# Mutating an antibody Fv against an ArnR1-like winged helix-turn-helix protein

The target is an ArnR1-like winged helix-turn-helix domain-containing protein from a Candidatus Aenigmatarchaeota archaeon.

Target sequence: MSRIPKESIYILRKLYTWNRIGNKYINVHYVFRAFPKRLRNKKLFKEWVNELVKLELVLLHKNGECISLNKHKLGEIESLIYS

Starting Fv, numbered sequentially along each chain: VH: QVQLQESGPGLVKPSETLSLTCTVSGGSIIEFGSSWGWIRQPPGKGLEWIGSISEFGVISYNPSLKSRVTISVDTSKNQFSLKMNSMTAADTAVYYCARRDYLDDDEDSEDPIRAFAYWGQGTLVTVSS VL: QSALTQPPSVSGAPGQRVAISCTGSSANIGAGDPVHWYQQLPRTAPKLLIYGNNKRPSGVPDRFSGSQSGTSASLVITGLQPEDEADYFCQSFDDSGEDYVFGTGTKVTVL

Modelled complex:
């Protein structure tokens, strides 16, 4: 069982709050820019997105330039956001 | 500054496989914010996108070429490569590797604004008996 | 659409204005996918000239400008100079094919 870093949950919370679910995708770099300045690490952010995609919580769109939440995993996503 | 250099054979026989490598210097190919691609140009003609690799490892291909193209990455050598099977005379072209990068305004836009900002010098591949 | 349509050639005298059209469809330019422009001098690699419809990278003179409307885009060169003689290509993303599409290319001739 891999543990999801707290910063990865921030990605889920942002996408959820912005209603970016299913095909309502958004520029992945816009999500990065929304992080607090102290948490903006490009290498870690890439790793966090990759892990969420492997877990099927986040979907990639537009040749990997955009992301959204997987609508079929909303129950799991909500459990992570509100825990 | 990021620099790209294509390498590989300049002559390929019909029906054989083309193998090209792009060596990247001045930056990492796994760096967040960039994607890497192959584009070709037949002599005296226009540009055709072949395929790309995103910073997340998503590989995308031109639908008209997809059945015979493979793009791969060697992170230890900071290289990405193109293989194209079943070459014909119609595949004679200058082959470029390029970096597609976000520019200053992309971070502030909900839609991505990325362009092919860095290009290699190109390598001519001739398909001839 | 597998390619964006451009006129094959345009020409002008030094100091004149030329415009290059780039016609796409509702699946690319008309869907809001940005248009980029590349200048290609003879026997050289393309060079990014305009990105994001109308933005100039550092080092590109302000006599080059771009615009987009509907399913089409335009590159305008004012104060045409001999060194502007080159091929010019537009480029966008096509949502239906999920591929990067280039224009057919325009040769600019300085008379």
């Amino acid at each position: 069982m891999s543990r999801i870093p707290k910063e990865s949950i921030y990605i889920l919370r942002k996408l959820y709050t912005w209603n970016r679910i299913g095909n309502k995708y958004i520029n992945v770099h816009y999500v990065f820019r929304a992080f607090p300045k102290r948490l903006r690490n490009k290498k870690l952010f890439k790793e966090w997105v990759n892990e969420l995609v492997k877990l099927e919580l986040v979907l990639l769109h537009k040749n990997g330039e955009c992301i959204s939440l997987n609508k079929h995993k909303l129950g799991e996503i909500e459990s992570l956001i509100y825990s | 500054q990021v620099q790209l250099q294509e390498s590989g054979p300049g002559l390929v026989k019909p029906s054989e496989t083309l193998s090209l490598t792009c060596t990247v210097s001045g930056g990492s190919i796994i760096e967040f914010g960039s994607s890497w691609g192959w584009i070709r140009q037949p002599p005296g003609k226009g540009l055709e996108w072949i395929g790309s690799i995103s910073e997340f490892g998503v590989i995308s291909y031109n639908p008209s070429l997809k059945s015979r193209v493979t793009i791969s990455v060697d992170t230890s050598k900071n290289q990405f490569s193109l293989k194209m099977n079943s070459m014909t005379a119609a595949d004679t072209a200058v082959y470029y590797c390029a970096r597609r990068d976000y520019l200053d305004d992309d971070e502030d836009s909900e839609d991505p604004i990325r362009a092919f900002a860095y290009w290699g010098q190109g390598t001519l591949v001739t398909v001839s008996s | 659409q597998s390619a964006l349509t451009q006129p094959p050639s345009v020409s002008g005298a030094p100091g004149q204005r030329v415009a290059i059209s780039c016609t796409g469809s509702s699946a690319n330019i008309g869907a809001g996918d940005p248009v980029h422009w590349y200048q290609q001098l003879p026997r050289t690699a393309p060079k990014l000239l305009i990105y994001g419809n109308n933005k100039r990278p550092s080092g590109v003179p302000d006599r080059f400008s771009g615009s987009q409307s509907g399913t089409s885009a335009s590159l305008v060169i004012t104060g045409l100079q001999p060194e502007d003689e080159a091929d010019y290509f537009c480029q966008s993303f096509d949502d239906s094919g999920e591929d990067y599409v280039f224009g057919t290319g325009t040769k600019v001739t300085v008379l």

Every structure and binding outcome here comes from computation, not from experiment.

## Heavy F32Y, S60Y and R100K

With heavy F32Y, S60Y and R100K, predicted binding improves greatly over the starting design. In CDR-H1, Tyr32 keeps the phenylalanine's place against the target's helical Val28, His29, Phe32, Lys42, Phe45 and Lys46, and adds hydrogen bonds to the side chain and backbone of His29. In CDR-H2, Tyr60 trades the serine's hydrogen bond to target Asn63 for one to the Gly64 backbone.

Lys100 in CDR-H3 preserves the salt bridge to target Glu65, and heavy Phe56 gains contact with target Phe45. Adding polar bonds without giving up packing plausibly helps, though no single mutation can take the credit. This becomes the running best.

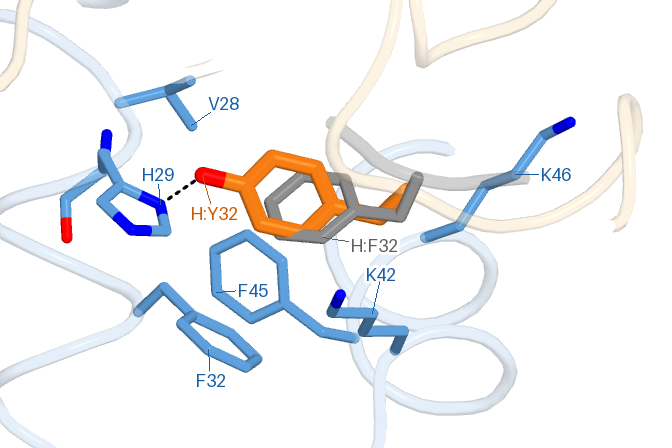
Heavy F32Y, with the old side chain gray and the new one orange, among target Val28, His29, Phe32, Lys42, Phe45 and Lys46 in blue. These views use one predicted model apiece and draw its polar contacts as dashes; only those that persist from model to model count as bonds in the text.

## Heavy W36S and light Y100N

As for heavy W36S and light Y100N, the Fv ends up binding better in the model. Heavy position 36 has no lasting target contact before or after. In CDR-L3, Asn100 loses the tyrosine's hydrogen bond to target Glu65 and only grazes Asn63. Elsewhere, heavy Glu107 reaches target His29, Phe32 and Lys42, while heavy Ile30 and Tyr32 shed some contacts. The mutated side chains don't explain the gain, which may be indirect. Both mutations carry forward.

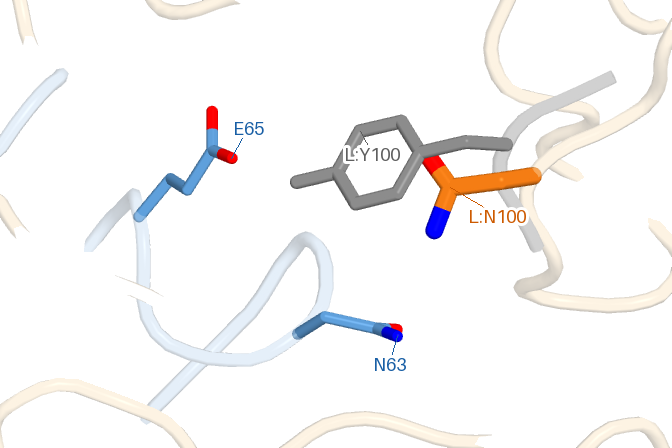
Light Y100N with target Asn63 and Glu65.

## Heavy Y102P and light D95N

Relative to the running best, heavy Y102P with light D95N makes the predicted interaction much weaker. Heavy Tyr102 rests against target His29, a contact proline loses, and heavy Glu107 disengages too. Light Asn95 turns a salt bridge with target Lys62 into a hydrogen bond. Proline may also distort CDR-H3, but that cannot be separated from the lost ring or charge. Neither mutation stays.

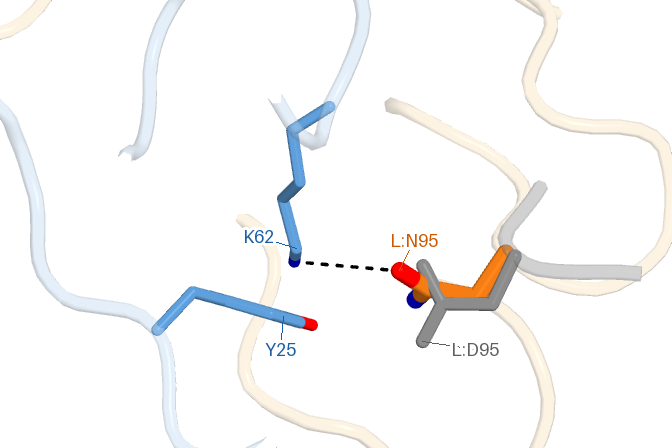
Light D95N with target Tyr25 and Lys62.

## Heavy E31Q, F56S and Y102W

Given heavy E31Q, F56S and Y102W, the model expects sharply diminished binding. It cannot place this variant reliably, so only the old contacts guide us. Heavy Glu31 merely brushes target Lys46, heavy Tyr102 meets target His29, and heavy Phe56 covers target Lys46, Val49, Asn50 and Leu60. Leaving a small polar serine on that largely nonpolar patch is a likely cost. The running best stands.

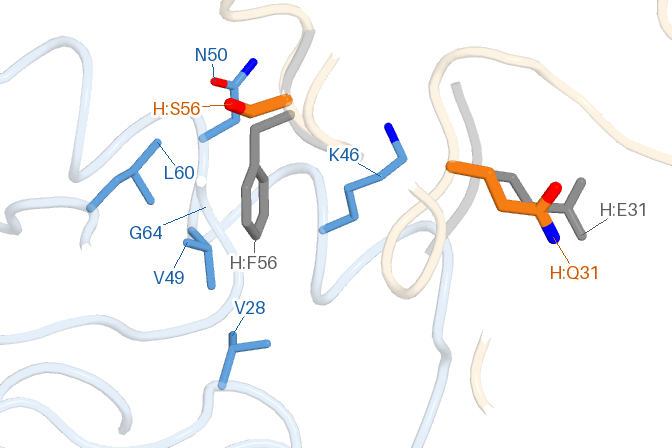
Heavy F56S and E31Q, laid onto the earlier design's pose, near target Lys46, Val49, Asn50 and Leu60.

## Heavy D108V and P112Y

With heavy D108V and P112Y in place, computed binding falls. In CDR-H3, Asp108 makes salt bridges to target Lys37 and Arg40 and a backbone hydrogen bond to Arg33, and valine keeps none of them. Heavy Tyr112 retains the backbone bond to target Asn27 but shifts its packing toward Arg33, while heavy Glu107 loses its contacts. Removing an acid from such a basic patch may be what hurts. Both mutations are dropped.

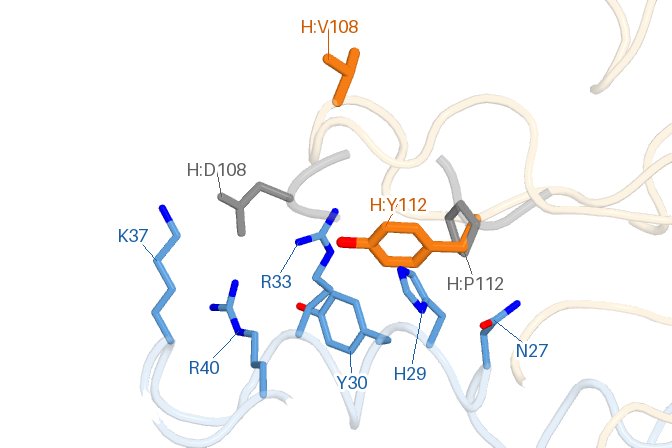
Heavy P112Y and D108V with target Asn27, His29, Tyr30, Arg33, Lys37 and Arg40.

## Heavy E55Q, V58A and R114M

As a result of heavy E55Q, V58A and R114M, predicted affinity increases. Where heavy Glu55 only skims the surface, Gln55 hydrogen-bonds to the backbone of target Gly64, perhaps because an amide can donate where a carboxylate cannot. Heavy Ala58 gives up a marginal contact with target Leu60, and heavy Met114 lies against target Glu65 as the arginine does.

Heavy Phe56 also gains target Val28 and a backbone bond to Asn50, suggesting a better-seated CDR-H2. The heavy Glu107 contacts vanish here too, so they appear dispensable. This variant becomes the running best.

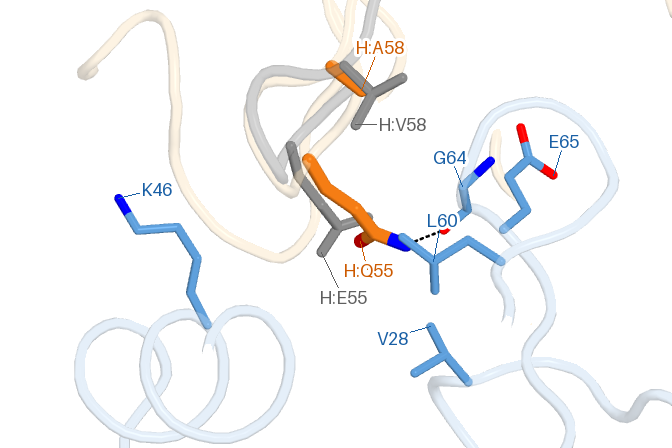
Heavy E55Q and V58A with target Val28, Lys46, Leu60, Gly64 and Glu65.

## Heavy Y32S, Y60L and Y102H

With heavy Y32S, Y60L and Y102H, modelled binding deteriorates severely versus the running best, and no dependable complex emerges. Heavy Tyr32 normally sits against the target helices, heavy Tyr60 against target Asn63, and heavy Tyr102 against target Asn27 and His29. Shrinking all three probably removes too much packing surface at once. The variant is discarded.

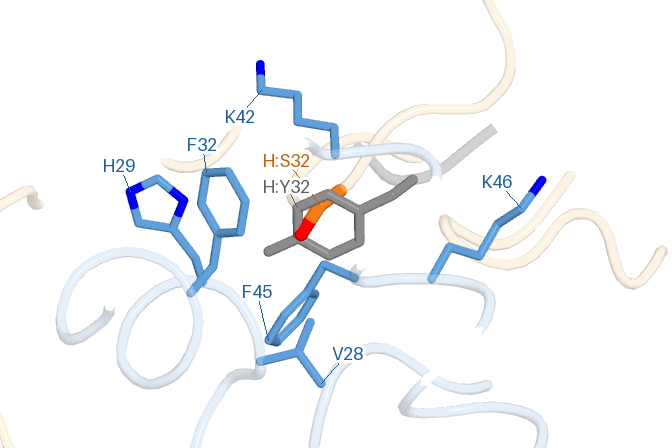
Heavy Y32S with target Val28, His29, Phe32, Lys42, Phe45 and Lys46.

## Heavy P112K, light F93Q and light E98Y

As for heavy P112K with light F93Q and E98Y, the Fv is predicted to bind far worse. Heavy Lys112 keeps target His29 and makes a backbone bond to Asn27, but loses the proline's packing against Asn27 and Tyr30. Its charge may sit badly near target Arg33, which loses its bond to heavy Glu110.

Light Gln93 holds target Lys62 but releases Asn63, and light position 98 remains peripheral. None of these is kept.

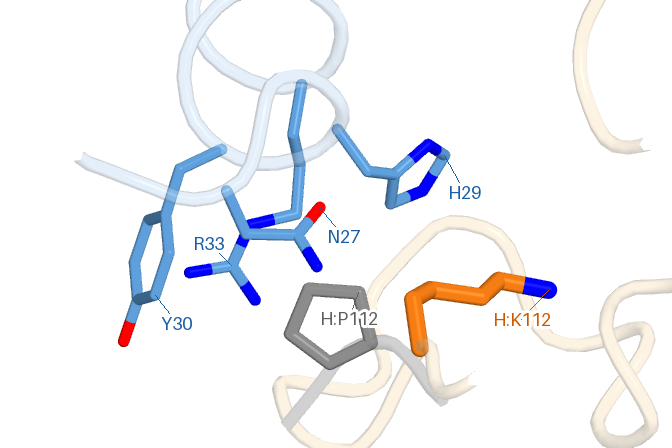
Heavy P112K with target Asn27, His29, Tyr30 and Arg33.

## Heavy E107D and P112F

Relative to the running best, heavy E107D and P112F make the computed interaction neither clearly stronger nor weaker. Heavy Asp107 turns a glancing contact into a backbone bond to target Arg33 and a salt bridge to Lys37. Heavy Phe112 keeps target His29 and Tyr30 and reaches Arg33. Meanwhile, heavy Asp108, Glu110 and Asp111 lose polar contacts, so the acidic loop seems to exchange one arrangement for a comparable one. The running best is unchanged.

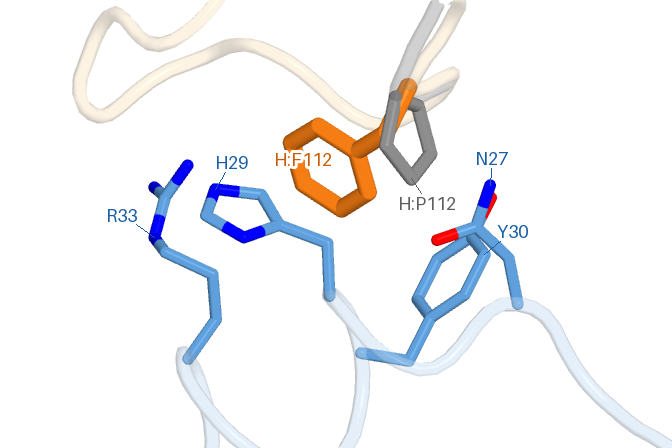
Heavy P112F with target Asn27, His29, Tyr30 and Arg33.

## Heavy I30L and D111E

Given heavy I30L and D111E, the model expects essentially unaltered binding. Heavy position 30 bonds to target Lys46 through its backbone, which leucine does too. Heavy Glu111 loses the aspartate's hydrogen bond to target Tyr30, and heavy Tyr102 its bond to target Asn27. A new salt bridge from heavy Glu31 to target Lys42 may compensate. Neither mutation is adopted.

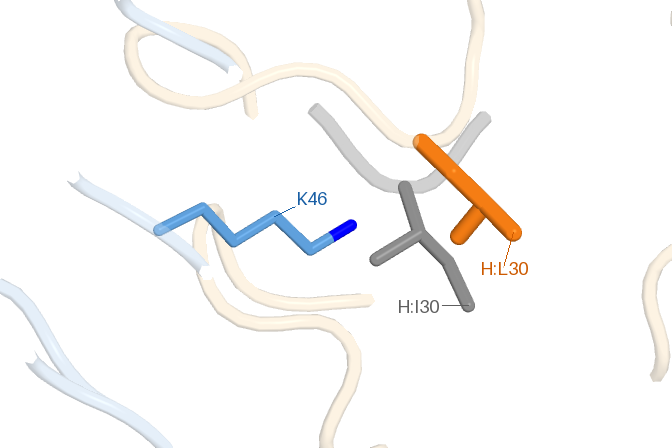
Heavy I30L beside target Lys46.

## Heavy Y32F and light F93Y

With heavy Y32F and light F93Y in place, predicted binding falls. Heavy Phe32 covers the same residues as tyrosine but has no hydroxyl to bond with target His29. That fits the first variant, where adding the hydroxyl accompanies a gain. However, light Tyr93 also loses contact with target Asn63, so this is not a clean test. The running best stays.

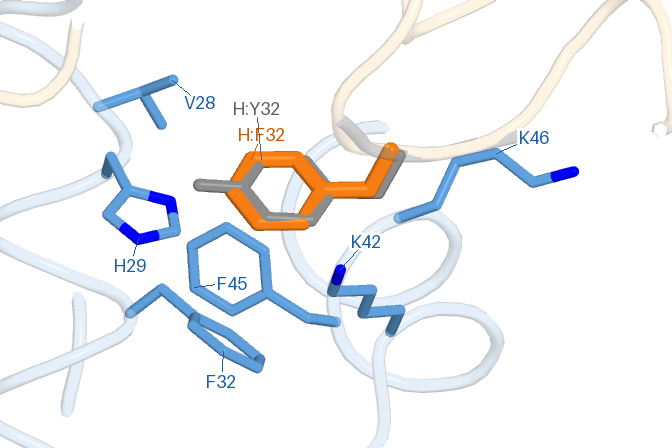
Heavy Y32F with target Val28, His29, Phe32, Lys42, Phe45 and Lys46.

## Heavy Y32R, F56W and Y60V

As a result of heavy Y32R, F56W and Y60V, expected affinity decreases steeply, and the Fv has no trustworthy placement. Judging from the old contacts, heavy Arg32 would bring positive charge near target Lys42 and Phe45, heavy Trp56 might crowd target Val49 and Leu60, and heavy Val60 would offer target Asn63 less surface. All three are dropped.

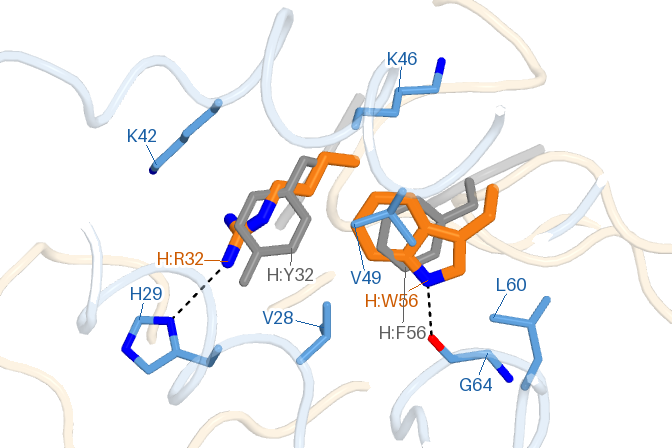
Heavy F56W and Y32R near target Val28, His29, Lys42, Lys46, Val49 and Leu60.

## Heavy Y32S, F56M and Y60E

With heavy Y32S, F56M and Y60E, predicted binding deteriorates greatly versus the running best. The model again cannot settle on a complex. The rings facing the target helices and target Asn63 give way to small, flexible or charged side chains, and methionine's hydrophobicity apparently cannot rescue the combination. Nothing carries forward.

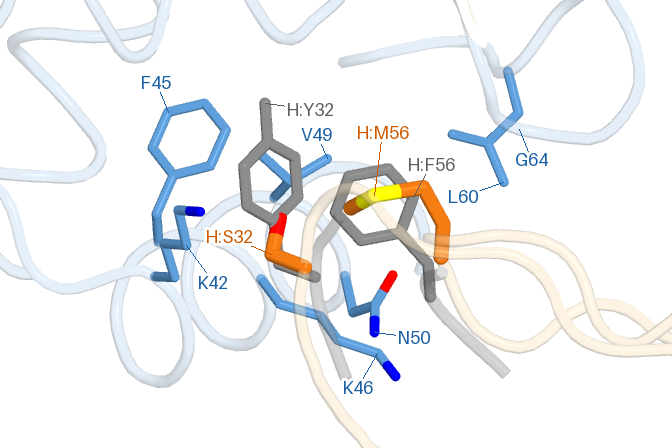
Heavy F56M and Y32S near target Lys42, Phe45, Lys46, Val49, Asn50 and Leu60.

## Heavy S54E, F56V and Y60R

As for heavy S54E, F56V and Y60R, the Fv ends up binding much worse in the model. Heavy Val56 touches target Lys46, Val49 and Gly64 but no longer reaches Val28, Asn50 or Leu60. Heavy Glu54 adds a backbone bond to target Lys46, and heavy Arg60 a hydrogen bond to target Asn63. These seem poor compensation for the lost ring packing and CDR-H3 contacts, and the variant is set aside.

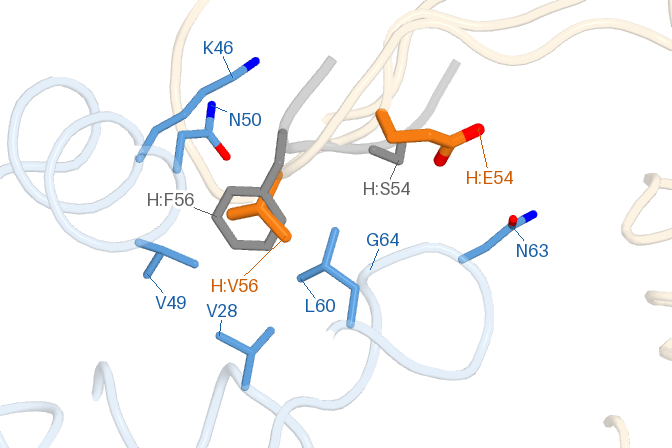
Heavy F56V and S54E with target Val28, Lys46, Val49, Asn50, Leu60, Asn63 and Gly64.

## Heavy E107D and light D33E

Relative to the running best, heavy E107D and light D33E leave the predicted interaction about as strong. Heavy Asp107, like the glutamate, only brushes target Arg33. In CDR-L1, Glu33 keeps the salt bridge to target Lys62 and adds packing, while light Asp95 loses its own bridge to that lysine. Either acid seems to serve at light position 33, and the running best remains.

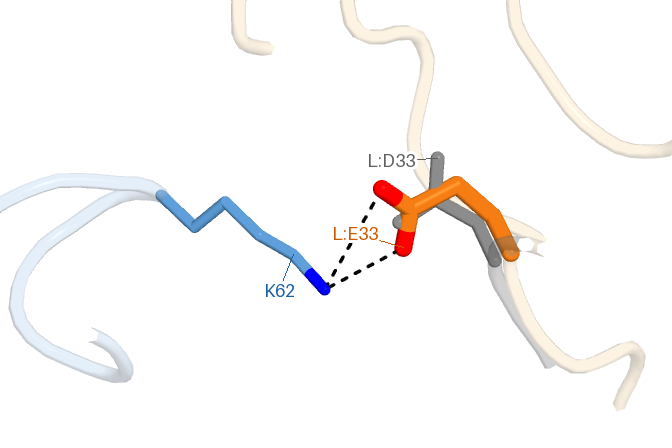
Light D33E beside target Lys62.

## Heavy Y32W, S54G and P112I

Given heavy Y32W, S54G and P112I, the model expects diminished binding. Heavy Trp32 gains target Lys46 and a backbone bond to Lys42, but loses the hydrogen bond to His29. Heavy Gly54 stays marginal, and heavy Ile112 shifts its packing from target Asn27 to Arg33. As with heavy Y32F, a ring alone may not replace tyrosine, although the other mutations could contribute. None is retained.

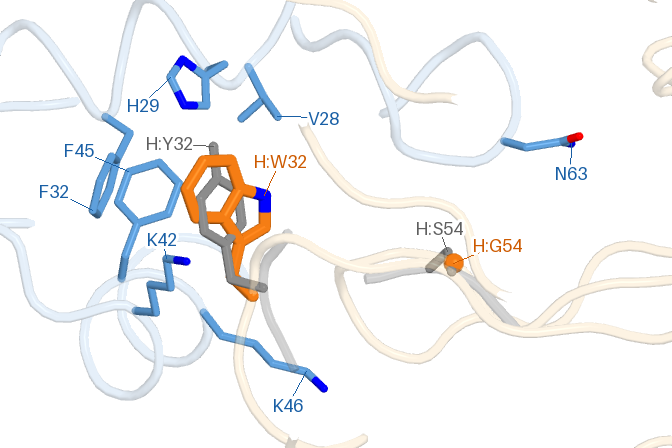
Heavy Y32W and S54G near target His29, Phe32, Lys42, Phe45, Lys46 and Asn63.

## Heavy F56D and P112L

With heavy F56D and P112L in place, computed binding falls sharply, leaving no credible pose. Heavy Asp56 would put a carboxylate against target Val28, Val49 and Leu60, where shedding water is costly. That is the likelier problem, since heavy position 112 accepts phenylalanine in one variant, but leucine there is not tested alone. The running best stands.

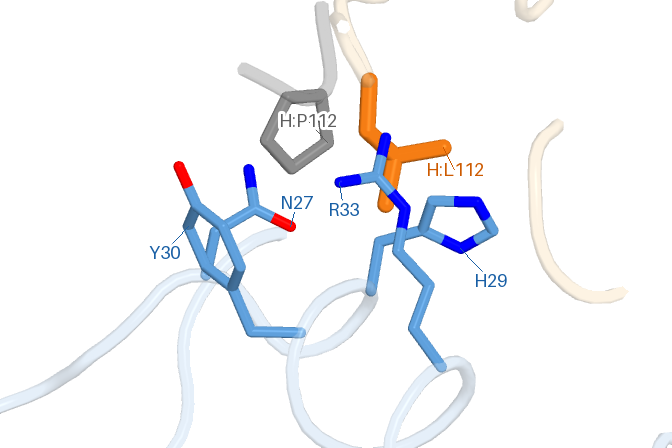
Heavy P112L, laid onto the earlier design's pose, with target Asn27, His29, Tyr30 and Arg33.

## Heavy Y32I, F56L and Y60W

As a result of heavy Y32I, F56L and Y60W, predicted affinity decreases greatly. Heavy Ile32 loses target Val28 and the His29 hydrogen bond, and heavy Leu56 no longer reaches target Leu60. Heavy Trp60 stays on target Asn63 and bonds to its backbone, while CDR-H3 loses polar contacts. Hydrophobicity without the original ring shapes seems insufficient, and the variant is dropped.

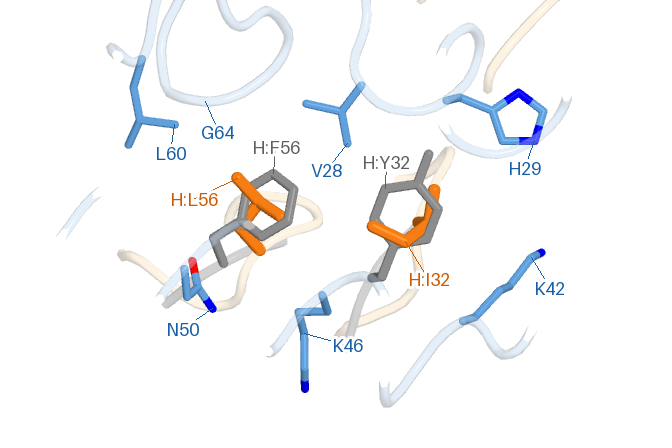
Heavy F56L and Y32I near target Val28, His29, Lys42, Lys46, Asn50 and Leu60.

## The resulting design and what the target wants

The overall best is the sixth variant, carrying heavy F32Y, W36S, E55Q, V58A, S60Y, R100K and R114M with light Y100N. Its interface is confidently modelled, and it is predicted to bind far better than the start.

Final sequence: VH: QVQLQESGPGLVKPSETLSLTCTVSGGSIIEYGSSSGWIRQPPGKGLEWIGSISQFGAIYYNPSLKSRVTISVDTSKNQFSLKMNSMTAADTAVYYCARKDYLDDDEDSEDPIMAFAYWGQGTLVTVSS VL: QSALTQPPSVSGAPGQRVAISCTGSSANIGAGDPVHWYQQLPRTAPKLLIYGNNKRPSGVPDRFSGSQSGTSASLVITGLQPEDEADYFCQSFDDSGEDNVFGTGTKVTVL

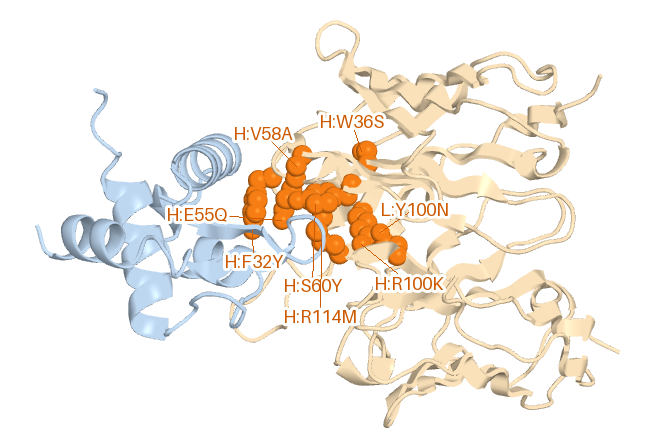
The whole final complex, with the target pale blue, the Fv pale orange and side chains that differ from the start as orange spheres.

The predictions favor aromatic side chains against the target helices: tyrosine at heavy 32, which both packs and hydrogen-bonds to target His29, and phenylalanine at heavy 56, spanning target Val28, Val49 and Leu60. Around them, they favor heavy Gln55 bonding to target Gly64, heavy Tyr60 and light Phe93 against target Asn63, and heavy Tyr102 and Pro112 beside target His29.

They also favor matched charges, with an acidic CDR-H3 facing target Arg33 and Arg40, light-chain acids at target Lys62, and heavy Lys100 at target Glu65. The aspartate and glutamate swaps tried make little difference.

They disfavor small, aliphatic or charged replacements for the central rings, tryptophan at heavy 32 or 56, proline at heavy 102, lysine at heavy 112, and removing the acid at heavy 108. Because every variant combines mutations, these single-position preferences remain inferences.